Target, a DUF6429 domain-containing protein from Pseudomonadota (possibly a single domain of it): MGDPEIDVDLIDEAVLALMFLTLQREDRQLPIWRAWKSFDWAAMGRLHEKDLILDPVGKAKSVVITEEGRRRSEAAFYRLFACREESQATSEG

Starting minibinder, 86 residues: GSSIVLRFKSEKDREKFYEKLQKFQKLLIAALKSPKSNPEQNKQVVEAAKDLASVAKKAAEDKEEGDEEAKALESFVKAIEKAAKQ

Predicted structure:
Amino acid sequence: MGDPEIDVDLIDEAVLALMFLTLQREDRQLPIWRAWKSFDWAAMGRLHEKDLILDPVGKAKSVVITEEGRRRSEAAFYRLFACREESQATSEG
Amino acid sequence: GSSIVLRFKSEKDREKFYEKLQKFQKLLIAALKSPKSNPEQNKQVVEAAKDLASVAKKAAEDKEEGDEEAKALESFVKAIEKAAKQ
């Protein structure tokens, strides 16, 4: 029953990686973060099943992203778009 | 790490970035769903990525040097350019 030619995990990681670029605080007084939704509703559903985002259903253009989702989105962004360069010794904040 | 929040000088700039991001994402996801490697599709993905990176780089140039947003955008641009040479 497998579909080895379509890697849905990679698709979801790419979607999550790009959500990193759209991160914003919902309210500066609360640690609640949002990111823009993807058009790929199946990917959004899978990210929700993994507790990386909250319920993506609704009219808003963005979705609440969990703390783990935010952390994973940053990791995915640099893994996919840092092109195998060593990302060490970055300026620590 | 710290999360990066992209800030734009105007709603028009934010809207342009969003449009380029959506185009890039659509092309990237379409390529990932394709069971065969397709050089033309890959080239379209790279070109859309460069368009996105150009808008992002210009937004970063409006910021002070060493800004975390600028660093992330520069890394993205470098990754895309390096991949395009492969």

The site combined hydrophobic helical residues of the target, including Ile11, Leu18, Leu21 and Phe77, with strand residue Trp36 and loop residues such as Trp33, Ser38, Phe39, Asp40 and Phe81. The binder met it with its N-terminal loop and helices 1 and 3. All structures and binding effects described here came from computation rather than experiment.

The first variant, p.Lys26Leu + p.Phe76Val, changed a helix 1 lysine lying against target Phe39 and a helix 3 ring touching target Phe77 and Phe81. Predicted affinity was about that of the start, which remained the best design so far. Leu26 made no lasting contact, while Val76 kept both partners, suggesting that neither original side chain was essential.

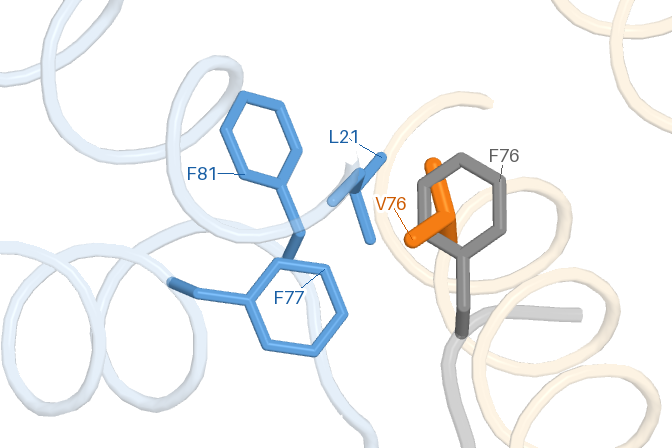
The p.Phe76Val replacement, with the old side chain gray, the new one orange, and target Leu21, Phe77 and Phe81 blue. These views use one predicted model apiece and draw its polar contacts as dashes; the discussion ignores those that don't recur across predictions.

In helix 3, p.Lys71Ser + p.Ala79Val replaced a lysine with no stable target contact and an alanine touching target Phe81 and Ala82. The variant matched the start in silico and was not kept. Ser71 stayed free, and Val79 also reached target Cys83, apparently to little benefit.

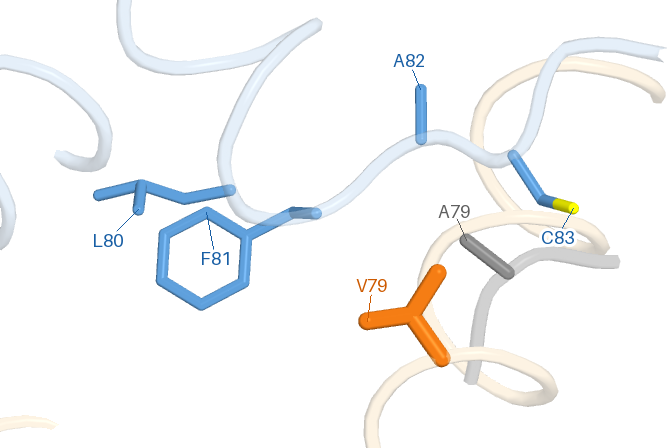
The p.Ala79Val replacement beside target Phe81, Ala82 and Cys83.

Variant p.Tyr18Phe + p.Leu21Asp altered two helix 1 residues resting on target Trp36, the leucine also meeting target Leu18. It underperformed the start in silico. Phe18 kept Trp36 and added target Lys61, but Asp21 lost Leu18. A carboxylate in hydrophobic surroundings was a likely cost, although neither replacement was tested alone.

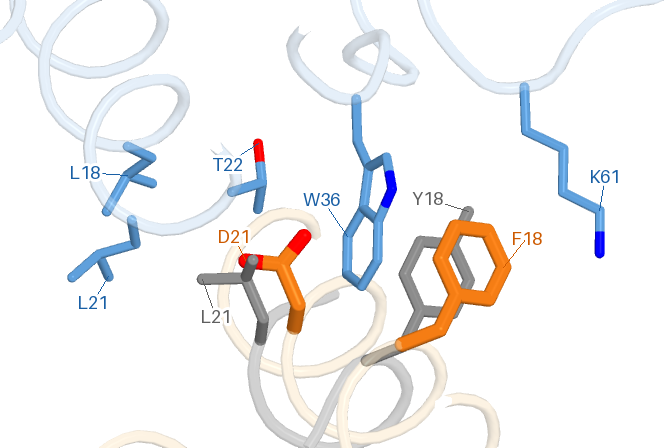
Replacements p.Tyr18Phe + p.Leu21Asp with target Leu18, Trp36 and Lys61.

Further along helix 1, p.Phe24Met + p.Ile29Gln changed a ring bridging target Leu18 and Phe81 and an isoleucine touching target Ile11, Val15 and Phe39. Predicted affinity was far lower than at the start, and the binder could not be placed reliably. Removing the ring while adding a polar amide may have weakened both hydrophobic patches.

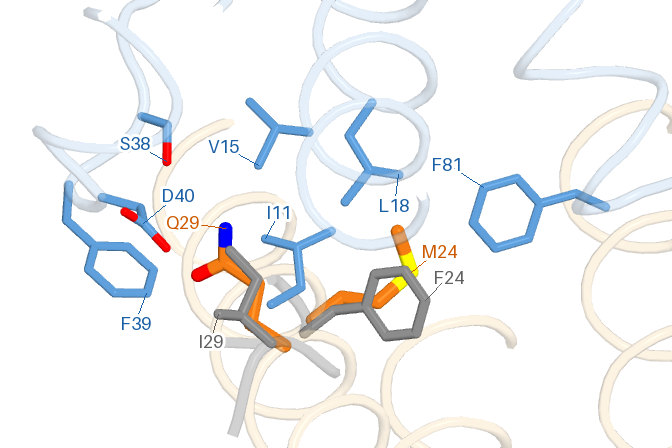
Replacements p.Phe24Met + p.Ile29Gln, overlaid on the earlier pose, with target Ile11, Leu18, Phe39 and Phe81.

Variant p.Phe24Val + p.Lys33Glu replaced the same ring and a helix 1 lysine that touched target Ile11 and formed a salt bridge with target Asp40. In silico it underperformed the start by a wide margin, giving no dependable complex. Valine was possibly too short to span the patch, and glutamate could have repelled Asp40.

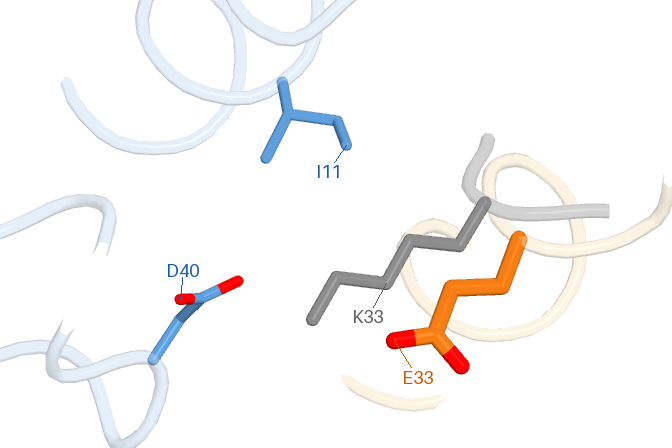
The p.Lys33Glu replacement, overlaid on the earlier pose, near target Ile11 and Asp40.

With p.Val5Leu + p.Tyr18His, the changes fell on a loop valine touching target Gln24 and Trp33 and the tyrosine on target Trp36. Predicted affinity was essentially unchanged, so the start was retained. Leu5 held only Trp33, while His18 kept Trp36 and hydrogen-bonded to target Ser38. Binder Ser3 lost its hydrogen bond to target Arg70, and gains and losses may have cancelled.

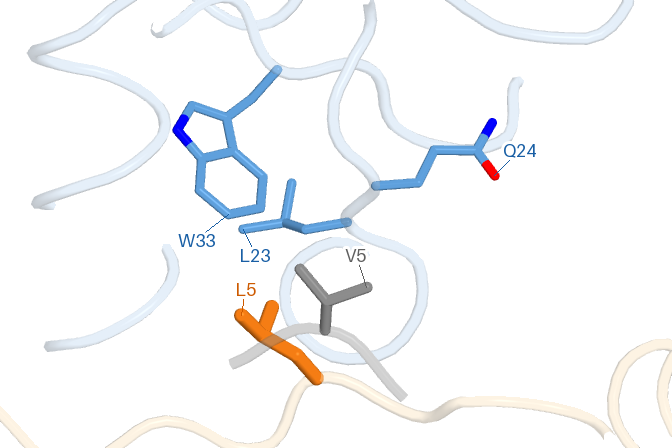
The p.Val5Leu replacement beside target Leu23, Gln24 and Trp33.

Variant p.Gln25Ile + p.Leu32Thr altered helix 1, where the glutamine touched target Leu18 and Phe39 and hydrogen-bonded to target Ser38, and the leucine covered target Leu10 and Ile11. Predicted affinity fell far below that of the start, with no reliable binding mode. Isoleucine lacks a hydrogen-bonding side chain and threonine offers less nonpolar surface than leucine, so either could have contributed.

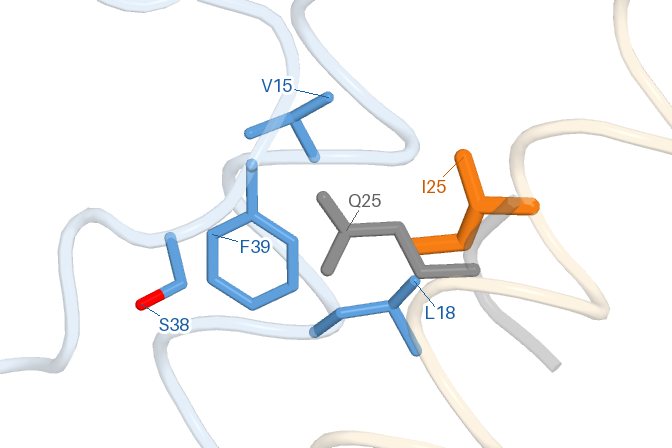
The p.Gln25Ile replacement among target Val15, Leu18, Ser38 and Phe39.

In p.Val5Thr + p.Lys12Glu, the valine on target Gln24 and Trp33 changed along with a helix 1 lysine lacking a steady partner. The variant was level with the start in silico and was set aside. Thr5 only grazed target Leu23 and Trp33, and Glu12 stayed free, suggesting that close packing at position 5 mattered little.

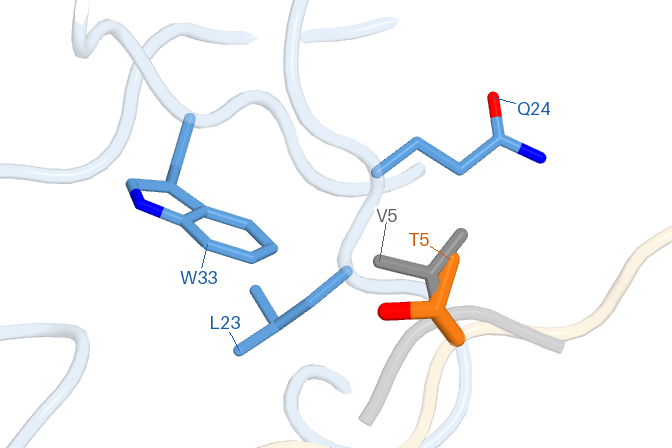
The p.Val5Thr replacement near target Leu23, Gln24 and Trp33.

Variant p.Phe24Leu + p.Phe76Val removed two rings that shared target Phe81 and also touched target Leu18 and Phe77, respectively. Predicted affinity was lower than at the start. The binder shifted, leaving Leu24 on target Leu18 and Val76 on target Leu21, with neither on Phe81. Since Val76 had been tolerated earlier, the cost probably came from losing Phe24 or both rings together.

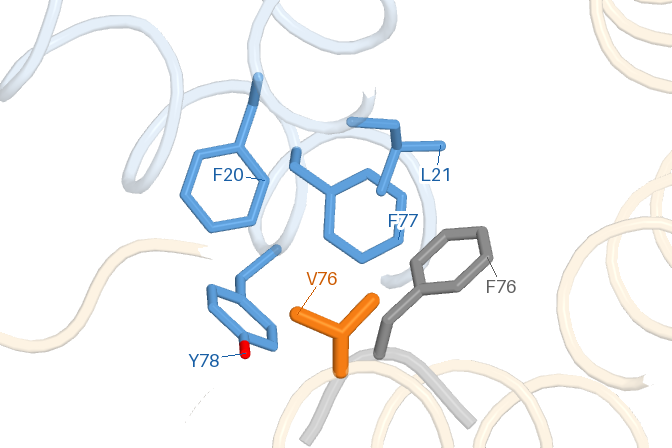
The p.Phe76Val replacement, with the old binder overlaid on the new pose, near target Phe20, Leu21 and Phe77.

Next, p.Leu21Ile + p.Lys82Arg changed the leucine on target Leu18 and Trp36 and a helix 3 lysine without stable contacts. Predicted affinity hardly moved, and the start stayed in place. Ile21 touched target Leu21, Trp36 and Phe39, while Arg82 found no partner. This patch seemed to accept another aliphatic residue of equal size.

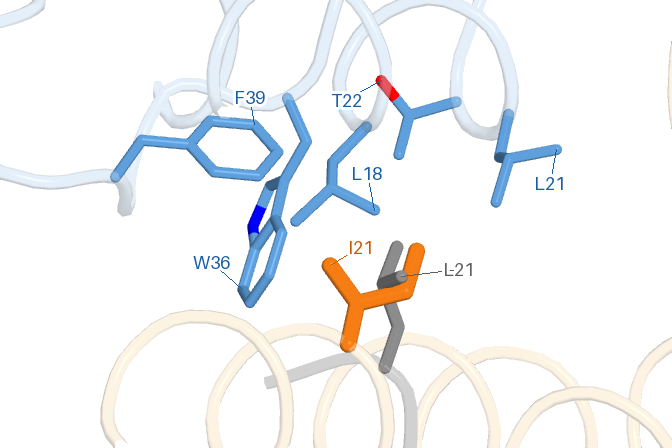
The p.Leu21Ile replacement among target Leu18, Leu21, Trp36 and Phe39.

Variant p.Ile4Leu + p.Val55Ala replaced a loop isoleucine on target Phe20 and a helix 2 valine with no lasting target contact. It performed like the start in silico and was not adopted. Leu4 still met Phe20 and Ala55 remained uninvolved, consistent with conservative changes.

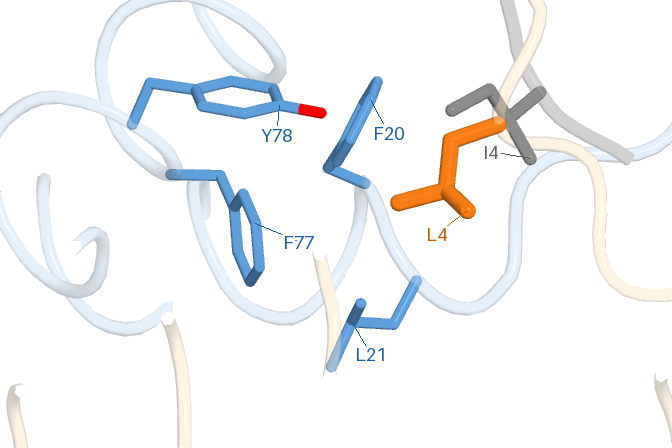
The p.Ile4Leu replacement with target Phe20, Leu21, Phe77 and Tyr78.

In p.Leu21Phe + p.Phe24Trp, larger side chains replaced two residues that shared target Leu18 and reached target Trp36 and Phe81, respectively. The variant greatly underperformed the start in silico, and its placement was uncertain. The neighbouring positions may have lacked room for the combined bulk.

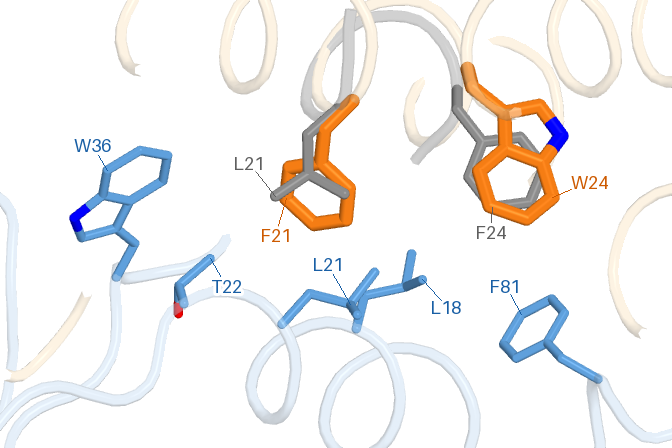
Replacements p.Leu21Phe + p.Phe24Trp, overlaid on the earlier pose, with target Leu18, Trp36 and Phe81.

Variant p.Phe24Ser + p.Leu28Glu changed two helix 1 residues lying against target Phe81, the first also against target Leu18. Predicted affinity was much lower than at the start, and no convincing complex emerged. A small hydroxyl side chain and a carboxylate were presumably poor partners for this nonpolar surface.

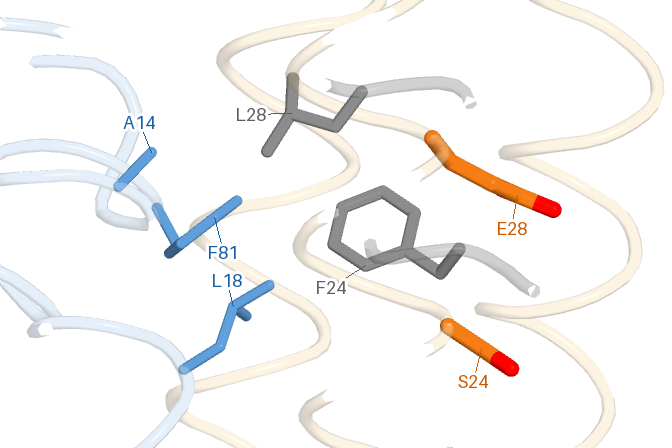
Replacements p.Phe24Ser + p.Leu28Glu, overlaid on the earlier pose, with target Ala14, Leu18 and Phe81.

The pair p.Ser3Ala + p.Leu21Ile replaced a loop serine, which touched target Trp33 and hydrogen-bonded to target Arg70, and the leucine on target Leu18 and Trp36. Predicted affinity was comparable to that of the start, which was again retained. Ala3 kept Trp33, and Ile21 met target Leu18 and Phe39. The Arg70 bond appeared dispensable.

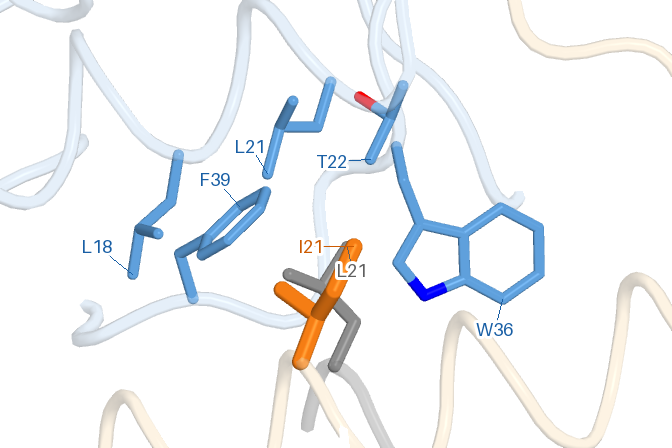
The p.Leu21Ile replacement beside target Leu18, Trp36 and Phe39.

Within the N-terminal loop, p.Ile4Leu + p.Leu6Met changed residues resting on target Phe20 and Leu21, respectively. This variant outperformed the start in silico and became the best design so far. The binder shifted, bringing its Ala72 against target Phe20, but neither new residue held a steady contact. The contacts did not explain the gain. Leu4 had appeared neutral earlier, which pointed tentatively to Met6 or the combination.

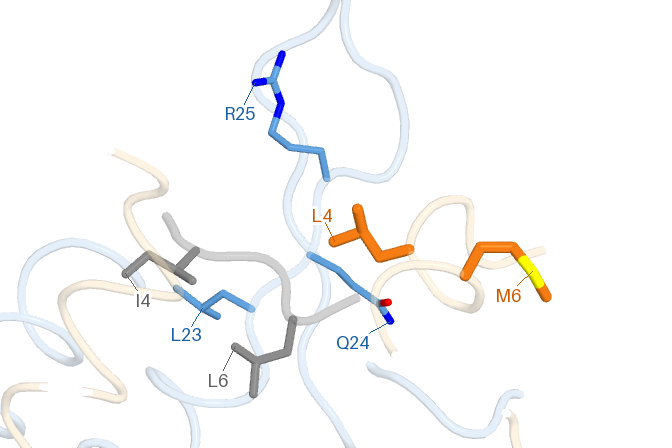
Replacements p.Ile4Leu + p.Leu6Met, with the old binder overlaid on the new pose, near target Leu23, Gln24 and Arg25.

On that background, p.Ser75Ala + p.Lys82Asn altered helix 3, where the serine brushed target Tyr78, Phe81, Ala82 and Cys83, and the lysine grazed target Cys83, Glu85 and Glu86. Predicted affinity was lower than for the best design so far. Ala75 lost Cys83, and Asn82 lost both glutamates. Removing a hydroxyl, or a positive charge near acidic residues, may have loosened this edge.

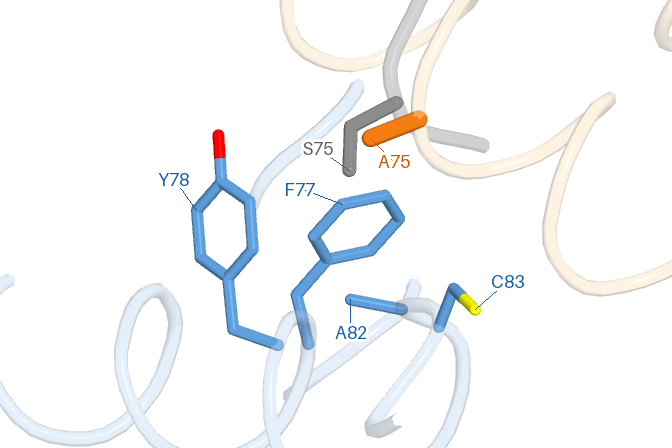
The p.Ser75Ala replacement near target Phe77, Tyr78, Ala82 and Cys83.

Variant p.Ser2Arg + p.Tyr18His changed a loop serine without stable contacts and the tyrosine now touching target Thr22 and Trp36. It outperformed the best design so far in silico, and both replacements were carried forward. Arg2 had no steady partner, while His18 kept Trp36 and hydrogen-bonded to target Ser38. Binder Met6 met target Leu21 and formed a backbone hydrogen bond with target Leu23, and binder Phe8 reached Trp36. His18 had made the same bond earlier without net benefit, so the better-seated loop may have contributed.

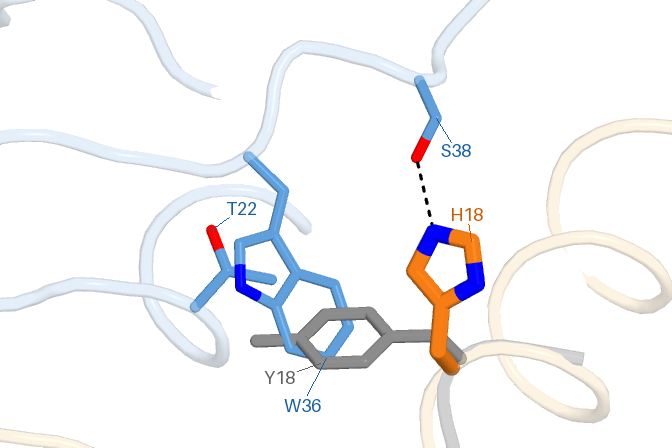
The p.Tyr18His replacement with target Thr22, Trp36 and Ser38.

Variant p.Ser3Leu + p.Lys33Arg replaced a serine skimming target Trp33 and the lysine that touched target Ile6 and Ile11 and paired with target Asp40. It underperformed the best design so far in silico. Leu3 lay against target Trp33 and Arg70. Arg33 kept the salt bridge but lost Ile6 and approached target Arg46. Charge repulsion was one plausible cause, as was loss of the binder's Met6 backbone bond and Phe8 contact.

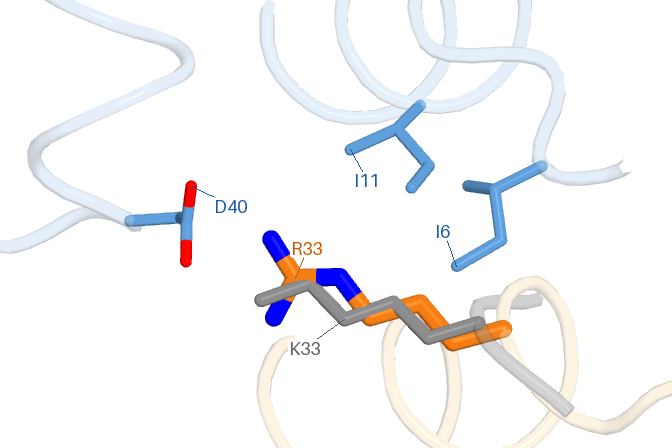
The p.Lys33Arg replacement beside target Ile6, Ile11 and Asp40.

The best design overall carried p.Ser2Arg + p.Ile4Leu + p.Leu6Met + p.Tyr18His. It far outperformed the start in silico, and its interface was predicted with confidence.

Final sequence: GRSLVMRFKSEKDREKFHEKLQKFQKLLIAALKSPKSNPEQNKQVVEAAKDLASVAKKAAEDKEEGDEEAKALESFVKAIEKAAKQ

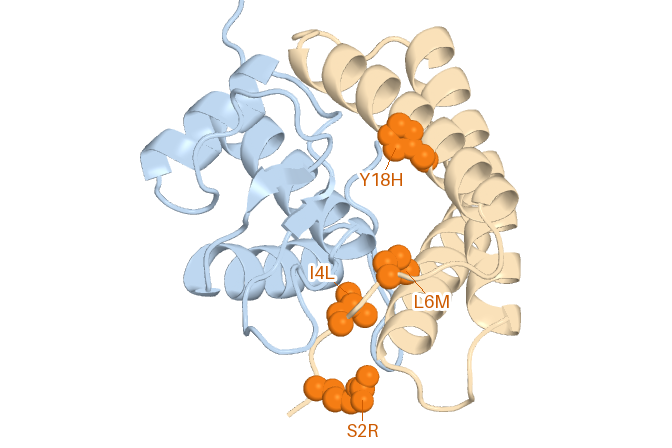
The whole final complex, with the target pale blue, the binder pale orange and side chains differing from the start as orange spheres.

For this target, the predictions favored a largely hydrophobic face on binder helix 1: leucine or isoleucine at position 21 near target Leu18 and Trp36, Phe24 and Leu28 on target Phe81, and Ile29 and Leu32 around target Ile11. Binder Phe76 supported this face from helix 3, although valine was tolerated there when Phe24 remained. The favored polar residues were binder His18 near target Ser38, a hydrogen-bonding Gln25, Lys33 opposite target Asp40, and Ser75 and Lys82 at the edge. The binder loop tolerated several changes and did best with Arg2, Leu4 and Met6, the last pairing its backbone with target Leu23.

Because replacements came in pairs, these individual preferences remained inferences. The predictions disfavored every variant that replaced binder Phe24, along with those placing acidic residues at binder positions 21, 28 or 33, polar residues at 29 or 32, extra bulk at both 21 and 24, or arginine at 33 together with leucine at 3.